# Editing a minibinder against a small heat shock protein domain

## The starting design

The starting design was a largely helical minibinder of 69 residues, modelled against an SHSP domain-containing protein from unclassified Gemmatimonadota.

Target sequence: MAHGRPVGFVASPKWKPPTDIYETAGEFVLHMDIAGMRAEDFSVEFADGILTISGERTPRREGKRHYHAMEVQVGPFERRFRVPVPVNPSSIHASYEHGFLEVRLTKIPDRRSGPQSVKVT

Starting binder sequence: GLSPEDEARARAVFDELLRYYEAGDVEGFRRVYNKYLGPDVEFAGDPFYYFKNYSDYTLEMLARIFANQ

In silico complex, binder last:
Amino acid sequence: MAHGRPVGFVASPKWKPPTDIYETAGEFVLHMDIAGMRAEDFSVEFADGILTISGERTPRREGKRHYHAMEVQVGPFERRFRVPVPVNPSSIHASYEHGFLEVRLTKIPDRRSGPQSVKVT
Amino acid sequence: GLSPEDEARARAVFDELLRYYEAGDVEGFRRVYNKYLGPDVEFAGDPFYYFKNYSDYTLEMLARIFANQ
Repeated sequence: MAHGRPVGFVASPKWKPPTDIYETAGEFVLHMDIAGMRAEDFSVEFADGILTISGERTPRREGKRHYHAMEVQVGPFERRFRVPVPVNPSSIHASYEHGFLEVRLTKIPDRRSGPQSVKVT
Repeated sequence: GLSPEDEARARAVFDELLRYYEAGDVEGFRRVYNKYLGPDVEFAGDPFYYFKNYSDYTLEMLARIFANQ
């Protein structure tokens, strides 16, 4: 029956959603193609300088199918990115529109600014 | 907080990264990071540019990782 279909849950392969990453003057931005999902189907986490996007895209299961091509990646995914500049972790914003996840983080200006302590005598 | 052991471990990893940076070995650099950050952590840009320009931040991040373990 399913010989040669080893796998099941023990070692489900993870797919890698296509992702653009860029910076503007004030932000670090990730733009990921995860079409066909709902926002509750994935998670965005940022800790210790690592941005982690994970979730699972469920195959469509309506009806029986006779595939002639099967290229749309489904199942669990996880991508983890080292964010290489200081950012404000509480600034993280995520939006999901048209199948694209966009994650934005505000960069911390390097301001050891300025006028400092007056020495008291 | 950060113990002397955590700081020493962070500095040892930083020095290993520095050796790969000085050798121009991006793949070796990435492997050292993945050893401590997880095997599937990807850089979001040129790791050598950011190491050169944000080295203090890199050391601080390493120290925090060890302190949280």

A binder loop ran alongside a target strand, with binder E42 and A44 hydrogen-bonding backbone to backbone with the target's R80–R82 stretch. Binder Y33, L37 and M61 gathered around target R82, while binder Y50, Y54 and Y57 lay over the target's P84–P86 loop.

All structures here were computed, and every effect on binding came from a calculation on the interface rather than from an experiment. Each variant was built on, and compared with, the best design so far, called the current lead.

## D40Y and A44K

Making the binder edits D40Y and A44K together gave a predicted loss. D40 had sat near the like-charged target E78, and A44 had nestled against target I21 and F28. The variant could not be placed reliably on the target. A long, charged lysine may have suited that hydrophobic spot poorly, but the two edits were not tested separately.

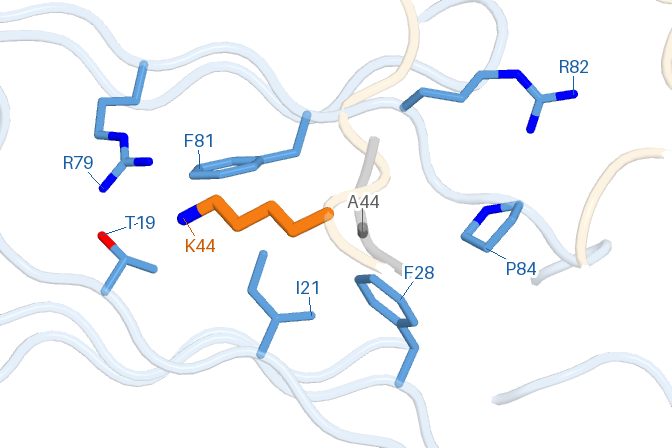
A44K overlaid on the earlier pose near target I21, F28 and F81, with the old side chain gray, the new one orange and target residues blue. Each close-up shows one of several predicted models, with close polar atoms joined by dashes; some don't hold up in repeat predictions, and the text doesn't count them.

## E42W

On its own, E42W underperformed in silico, leaving the binding mode uncertain. The glutamate had formed a salt bridge with target R79 and rested on F81, while its backbone paired with target R80 and R82. Tryptophan can offer the same backbone but no negative charge, so the missing salt bridge was a plausible cause.

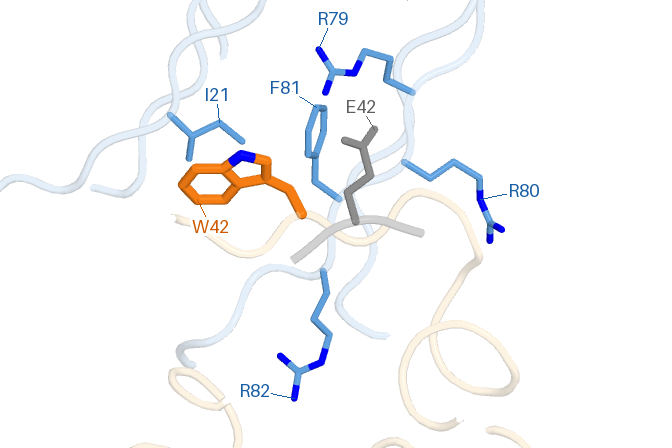
E42W overlaid on the earlier pose beside target R79, R80 and F81.

## Y57F

Y57F was predicted to be harmless, though no improvement, and was not kept. Phenylalanine covered target P84, V85 and P86 as tyrosine had, suggesting that the hydroxyl was dispensable in this arrangement. The binder shifted, and its L37 backbone gained a hydrogen bond to target R82 as V41 and F43 stopped leaning on that arginine.

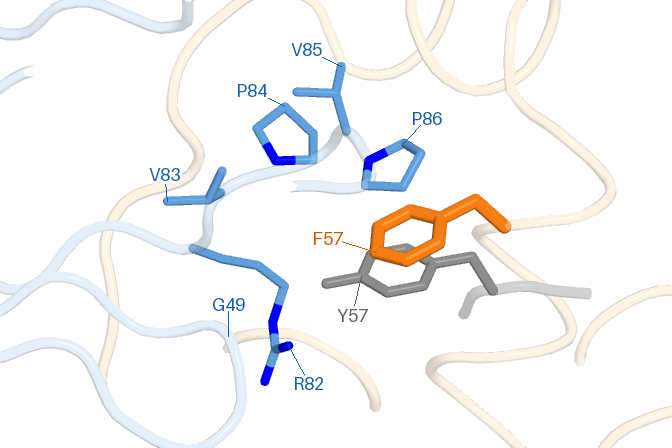
Y57F with target P84, V85 and P86.

## N53K

The N53K variant outperformed the starting design in silico and became the current lead. Asparagine had made no lasting contact with the target, and the lysine ended up near target K107, a pairing that should repel. Elsewhere, binder A44 picked up target F81 while F43 let go of R82. These contacts offered no clear explanation for the gain.

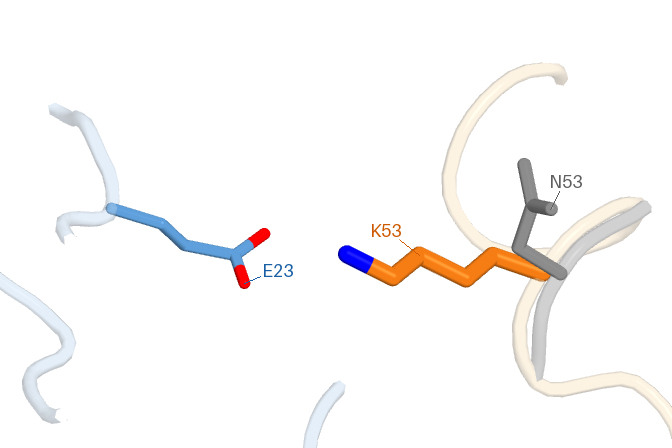
N53K near target E23, with the old binder overlaid on the new pose.

## V41E

V41E brought a large predicted loss. Valine had fitted against target I50, R80 and R82, and with glutamate no dependable pose emerged. Neighbouring arginines might seem to invite an acid, but their long stems also provide nonpolar surface. This site probably favored a compact hydrophobic group over a partly buried charge.

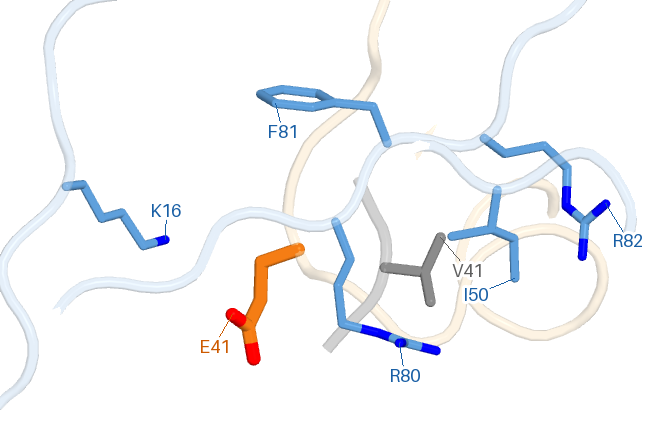
V41E overlaid on the earlier pose among target I50, R80 and R82.

## L37Y

With L37Y, the computed outcome was essentially unchanged, and the current lead kept its leucine. Tyrosine preserved the packing against target R82 and added a hydrogen bond to it. A new hydrogen bond need not pay off, since both partners must give up bonds to water to form it.

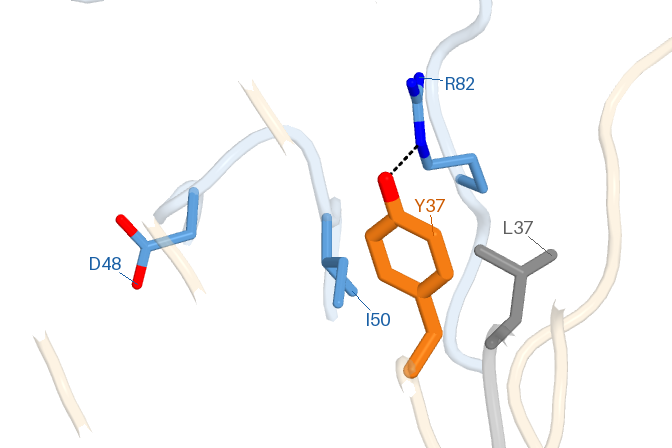
L37Y with target D48, I50 and R82.

## E42V and A44G

The combination of E42V and A44G was predicted to be very harmful, and the model settled on no convincing complex. Valine could not replace the salt bridge to target R79. Glycine removed the methyl group that had touched target I21, F28 and F81, and it may have loosened the paired backbone. Either edit, or both, could have been responsible.

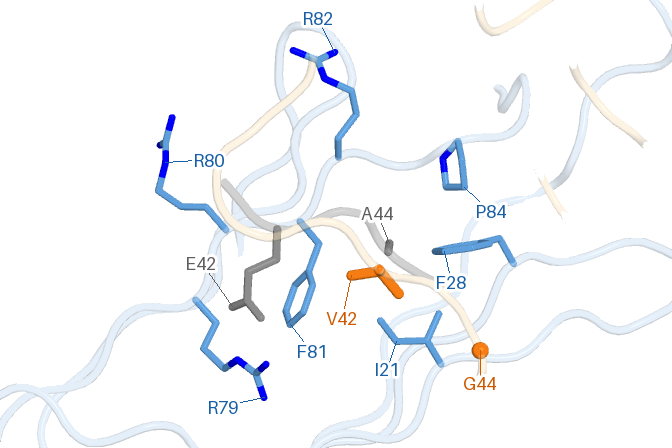
E42V and A44G overlaid on the earlier pose near target I21, F28, R79 and F81.

## E42R and E60M

Paired with E60M, E42R underperformed badly in silico. Both glutamates had formed salt bridges, E42 with target R79 and E60 with target R111. The variant removed both acids and introduced a positive charge where R79 could repel it. Its placement was uncertain, and the cost could not be divided between the edits.

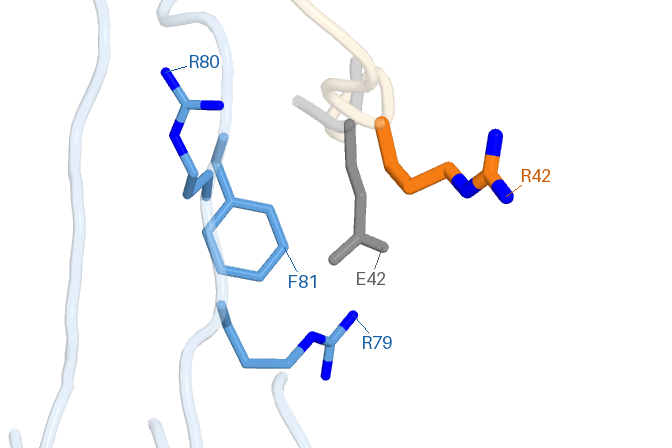
E42R with target R79, R80 and F81.

## E42M

A large predicted loss followed from E42M alone, with no trustworthy pose. Methionine is flexible and close to glutamate in size, so crowding was an unlikely explanation. Taken with E42W, this suggested that position 42 needed its negative charge beside target R79, and that nonpolar contact with F81 was not enough.

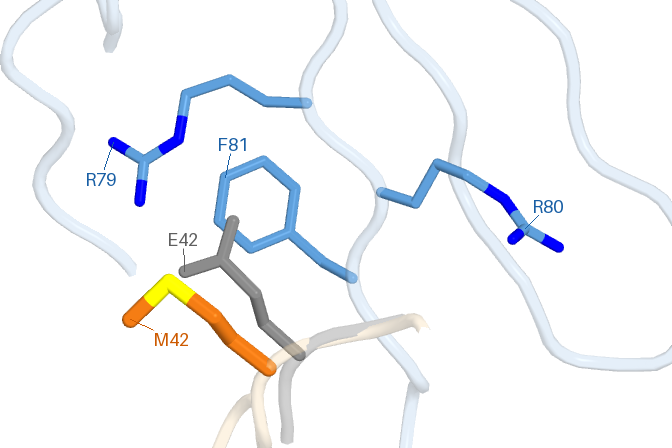
E42M beside target R79, R80 and F81.

## R30K and N34K

Together, R30K and N34K were predicted to be helpful, and both joined N53K in the current lead. Neither position, in the binder's second helix, touched the target consistently before or after.

The contacts changed nearby. Binder Y33 gained a hydrogen bond to target R82, and L37 moved from R82 to I50 while its backbone bonded to target R80. Binder V41 lost its packing on I50 and R80. The lysines may have acted indirectly through the seating of the helix, though neither could be credited individually.

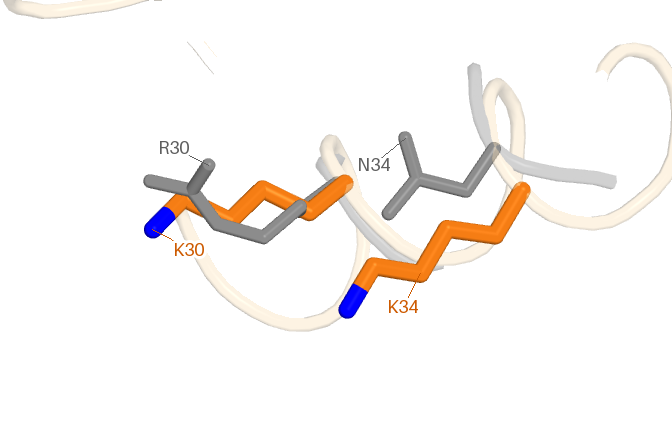
R30K and N34K, with the old binder overlaid on the new pose and no target residue close enough to draw.

## L37Y and M61Q

L37Y, this time accompanied by M61Q, produced a predicted gain, and both edits were carried forward. Tyrosine retained the contact with target I50 and the backbone bond to R80, and it also reached target D48. Methionine 61 had lain against D48, whereas the glutamine only grazed target R111.

The binder also repositioned. Its F29 met target R82, Y33 met I50, and the P47 backbone bonded to R82. In exchange, Y33 lost its hydrogen bond to R82, and A44 left target I21 and F28. Since L37Y alone had been neutral in an earlier design, the benefit may have come from M61Q, the pairing or the changed background.

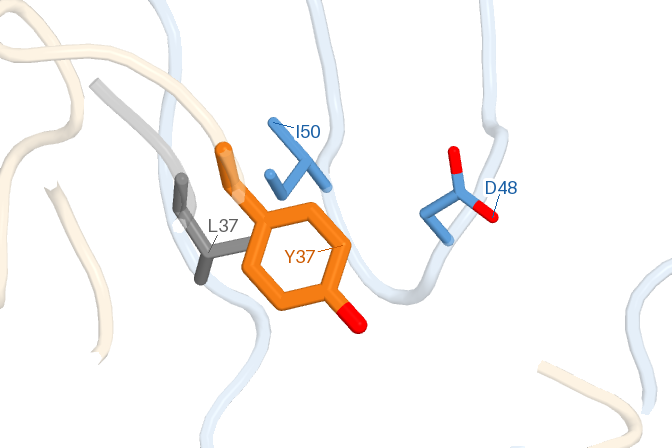
L37Y with target D48 and I50.

## Y54L and Y57M

Introducing Y54L with Y57M was predicted to be severely harmful. In the current lead, Y54 lay on target V85, P86 and D110 and hydrogen-bonded to the I108 backbone. Y57 now lay on target D110 and R111 and bonded to the P109 backbone. Leucine and methionine offer neither rings nor hydroxyls, which may explain why no clear pose remained. The earlier tolerance of Y57F had been seen with different neighbours.

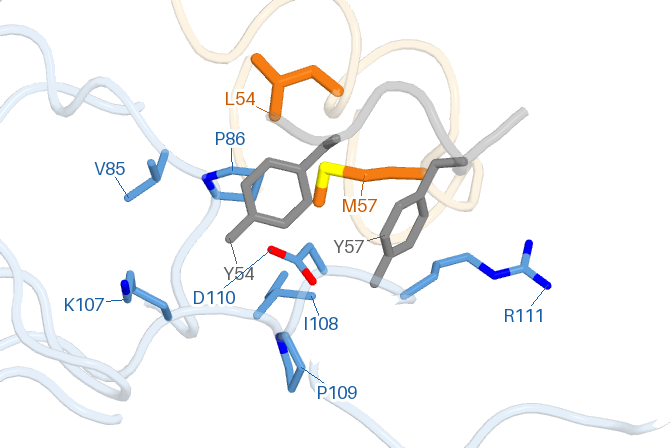
Y54L and Y57M overlaid on the earlier pose near target V85, P86 and I108–R111.

## E42D and P47H

The variant carrying E42D and P47H fell far short of the current lead in silico and lacked a reliable pose. Aspartate kept the charge but, being one carbon shorter, may have reached target R79 poorly. Histidine removed a proline ring that may have positioned the backbone for its bond to target R82. With both changed, the effect of aspartate itself stayed unresolved.

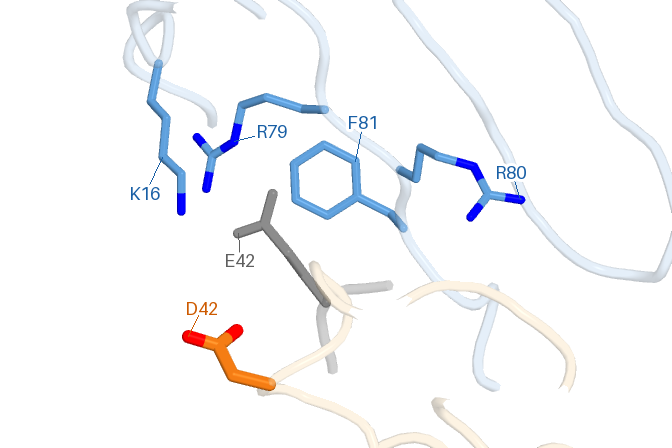
E42D overlaid on the earlier pose near target K16, R79 and F81.

## Y37M and Y54F

Y37M plus Y54F gave a steep predicted loss, and the binder could not be located with confidence. Methionine replaced the ring that had covered target D48 and I50. Phenylalanine kept the ring at position 54 but lacked the hydroxyl, the likely partner of the target I108 backbone. That bond may have mattered, although Y54 was never edited alone.

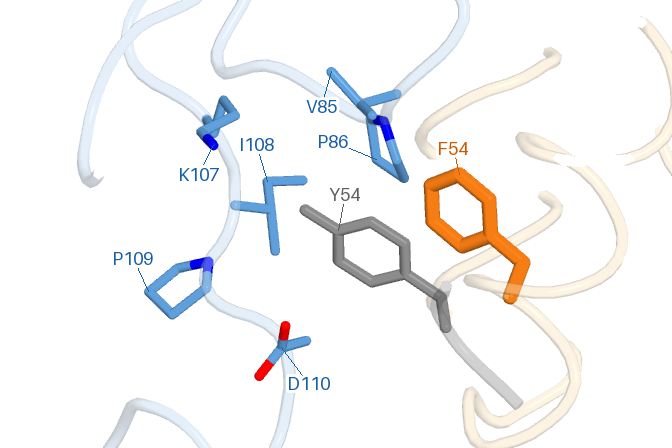
Y54F overlaid on the earlier pose near target V85, P86 and I108.

## F29L and N68L

The double edit F29L and N68L underperformed by a wide margin in silico. F29 had rested on target R82, where an aromatic face can complement arginine's flat, charged end. N68 had only brushed target P89. Losing the ring was a plausible cause, but with two edits and no credible pose this remained an inference.

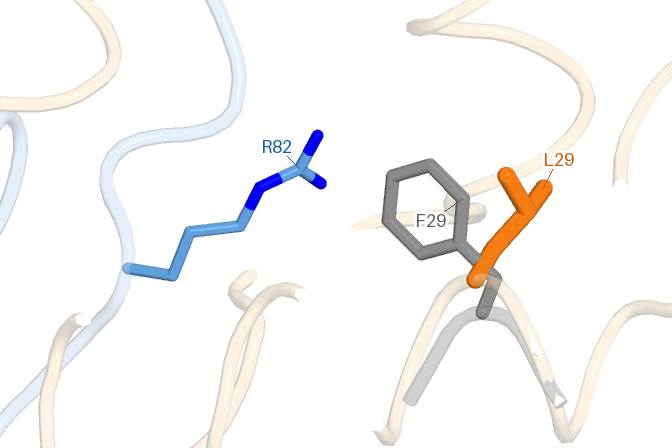
F29L overlaid on the earlier pose beside target R82.

## Y33H and Q69L

Combining Y33H with Q69L was predicted to be strongly harmful. The smaller histidine still touched target R82 but no longer I50. At the binder's C-terminus, leucine lost both the glutamine's packing on target P86 and its hydrogen bond to the V87 backbone.

The pose moved as well. Binder F29 left R82, and Y37 traded target D48 and I50 for R82. New contacts from V41 to target I50 and R80 apparently did not compensate.

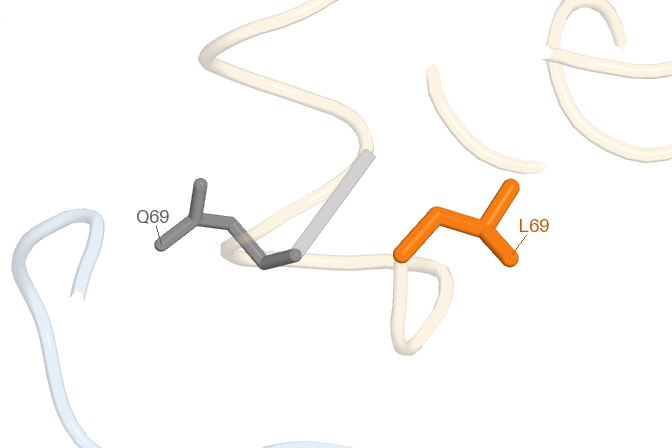
Q69L, with the old binder overlaid on the new pose and no target residue close enough to draw.

## Y33H and Q69N

Y33H with Q69N likewise led to a large predicted loss. Asparagine preserved the hydrogen bond to the target V87 backbone, though not the packing on P86, and histidine made no stable target contact. Binder F29 and P47 disengaged from target R82, and Y37 from D48, while V41 gained R80. Keeping the V87 bond was therefore insufficient. The shared Y33H edit was a suspect, but both variants also gave up Q69's contact with P86.

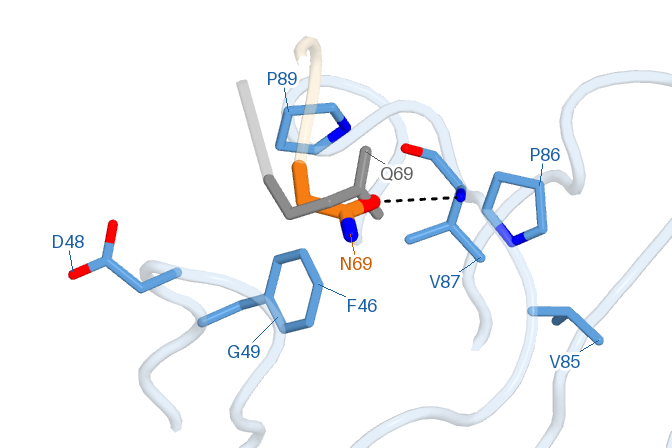
Q69N with target V85, P86 and V87.

## I65V

I65V was predicted to be harmful and was not adopted. Isoleucine had spanned target P86 and I108, whereas valine, one carbon smaller, reached only P86. The extra carbon probably helped fill the hydrophobic space between them.

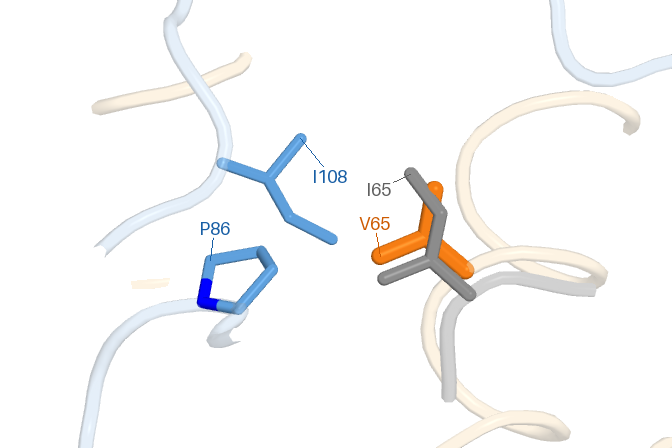
I65V with target P86 and I108.

## The resulting design

The best design overall carried R30K, N34K, L37Y, N53K and M61Q. It far outperformed the starting design in silico, and its interface was modelled with confidence.

Final binder sequence: GLSPEDEARARAVFDELLRYYEAGDVEGFKRVYKKYYGPDVEFAGDPFYYFKKYSDYTLEQLARIFANQ

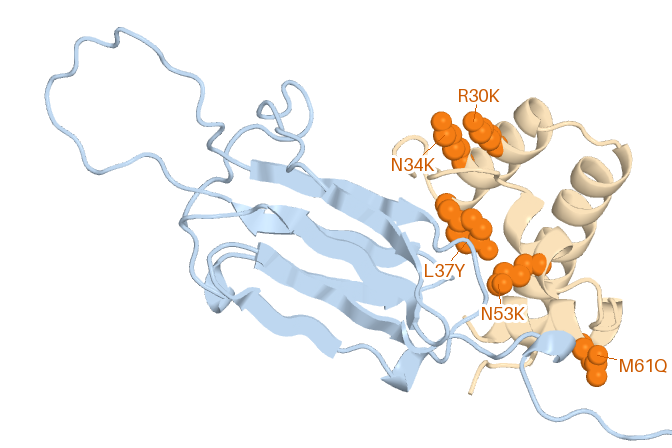
The final complex, with the target pale blue, the binder pale orange and the side chains that differ from the start as orange spheres.

## What this target wants from a binder

The predictions favored backbone pairing along the target's R80–R82 strand, with glutamate at binder position 42 facing target R79 and a compact hydrophobic residue at position 41. Aromatic residues at binder positions 29, 33 and 37 covered target R82, I50 and D48, although the evidence for their value came from paired edits.

Along the target's P84–V87 and I108–R112 loops, the favored design combined nonpolar packing with hydrogen bonds to the backbone. Binder Y50, Y54, Y57 and Q69 supplied both, while position 65 preferred isoleucine to valine. At the edges, binder Y49 hydrogen-bonded to target E23, and binder D40 and D56 formed salt bridges with target R80 and R112.

The predictions argued against removing the acid at binder position 42, charging position 41 or shortening position 65. Less directly, they discouraged stripping rings or hydroxyls from the contacting aromatics. The retained lysines at binder positions 30, 34 and 53 had no evident favorable contact, so their predicted benefit is best treated as specific to this binder.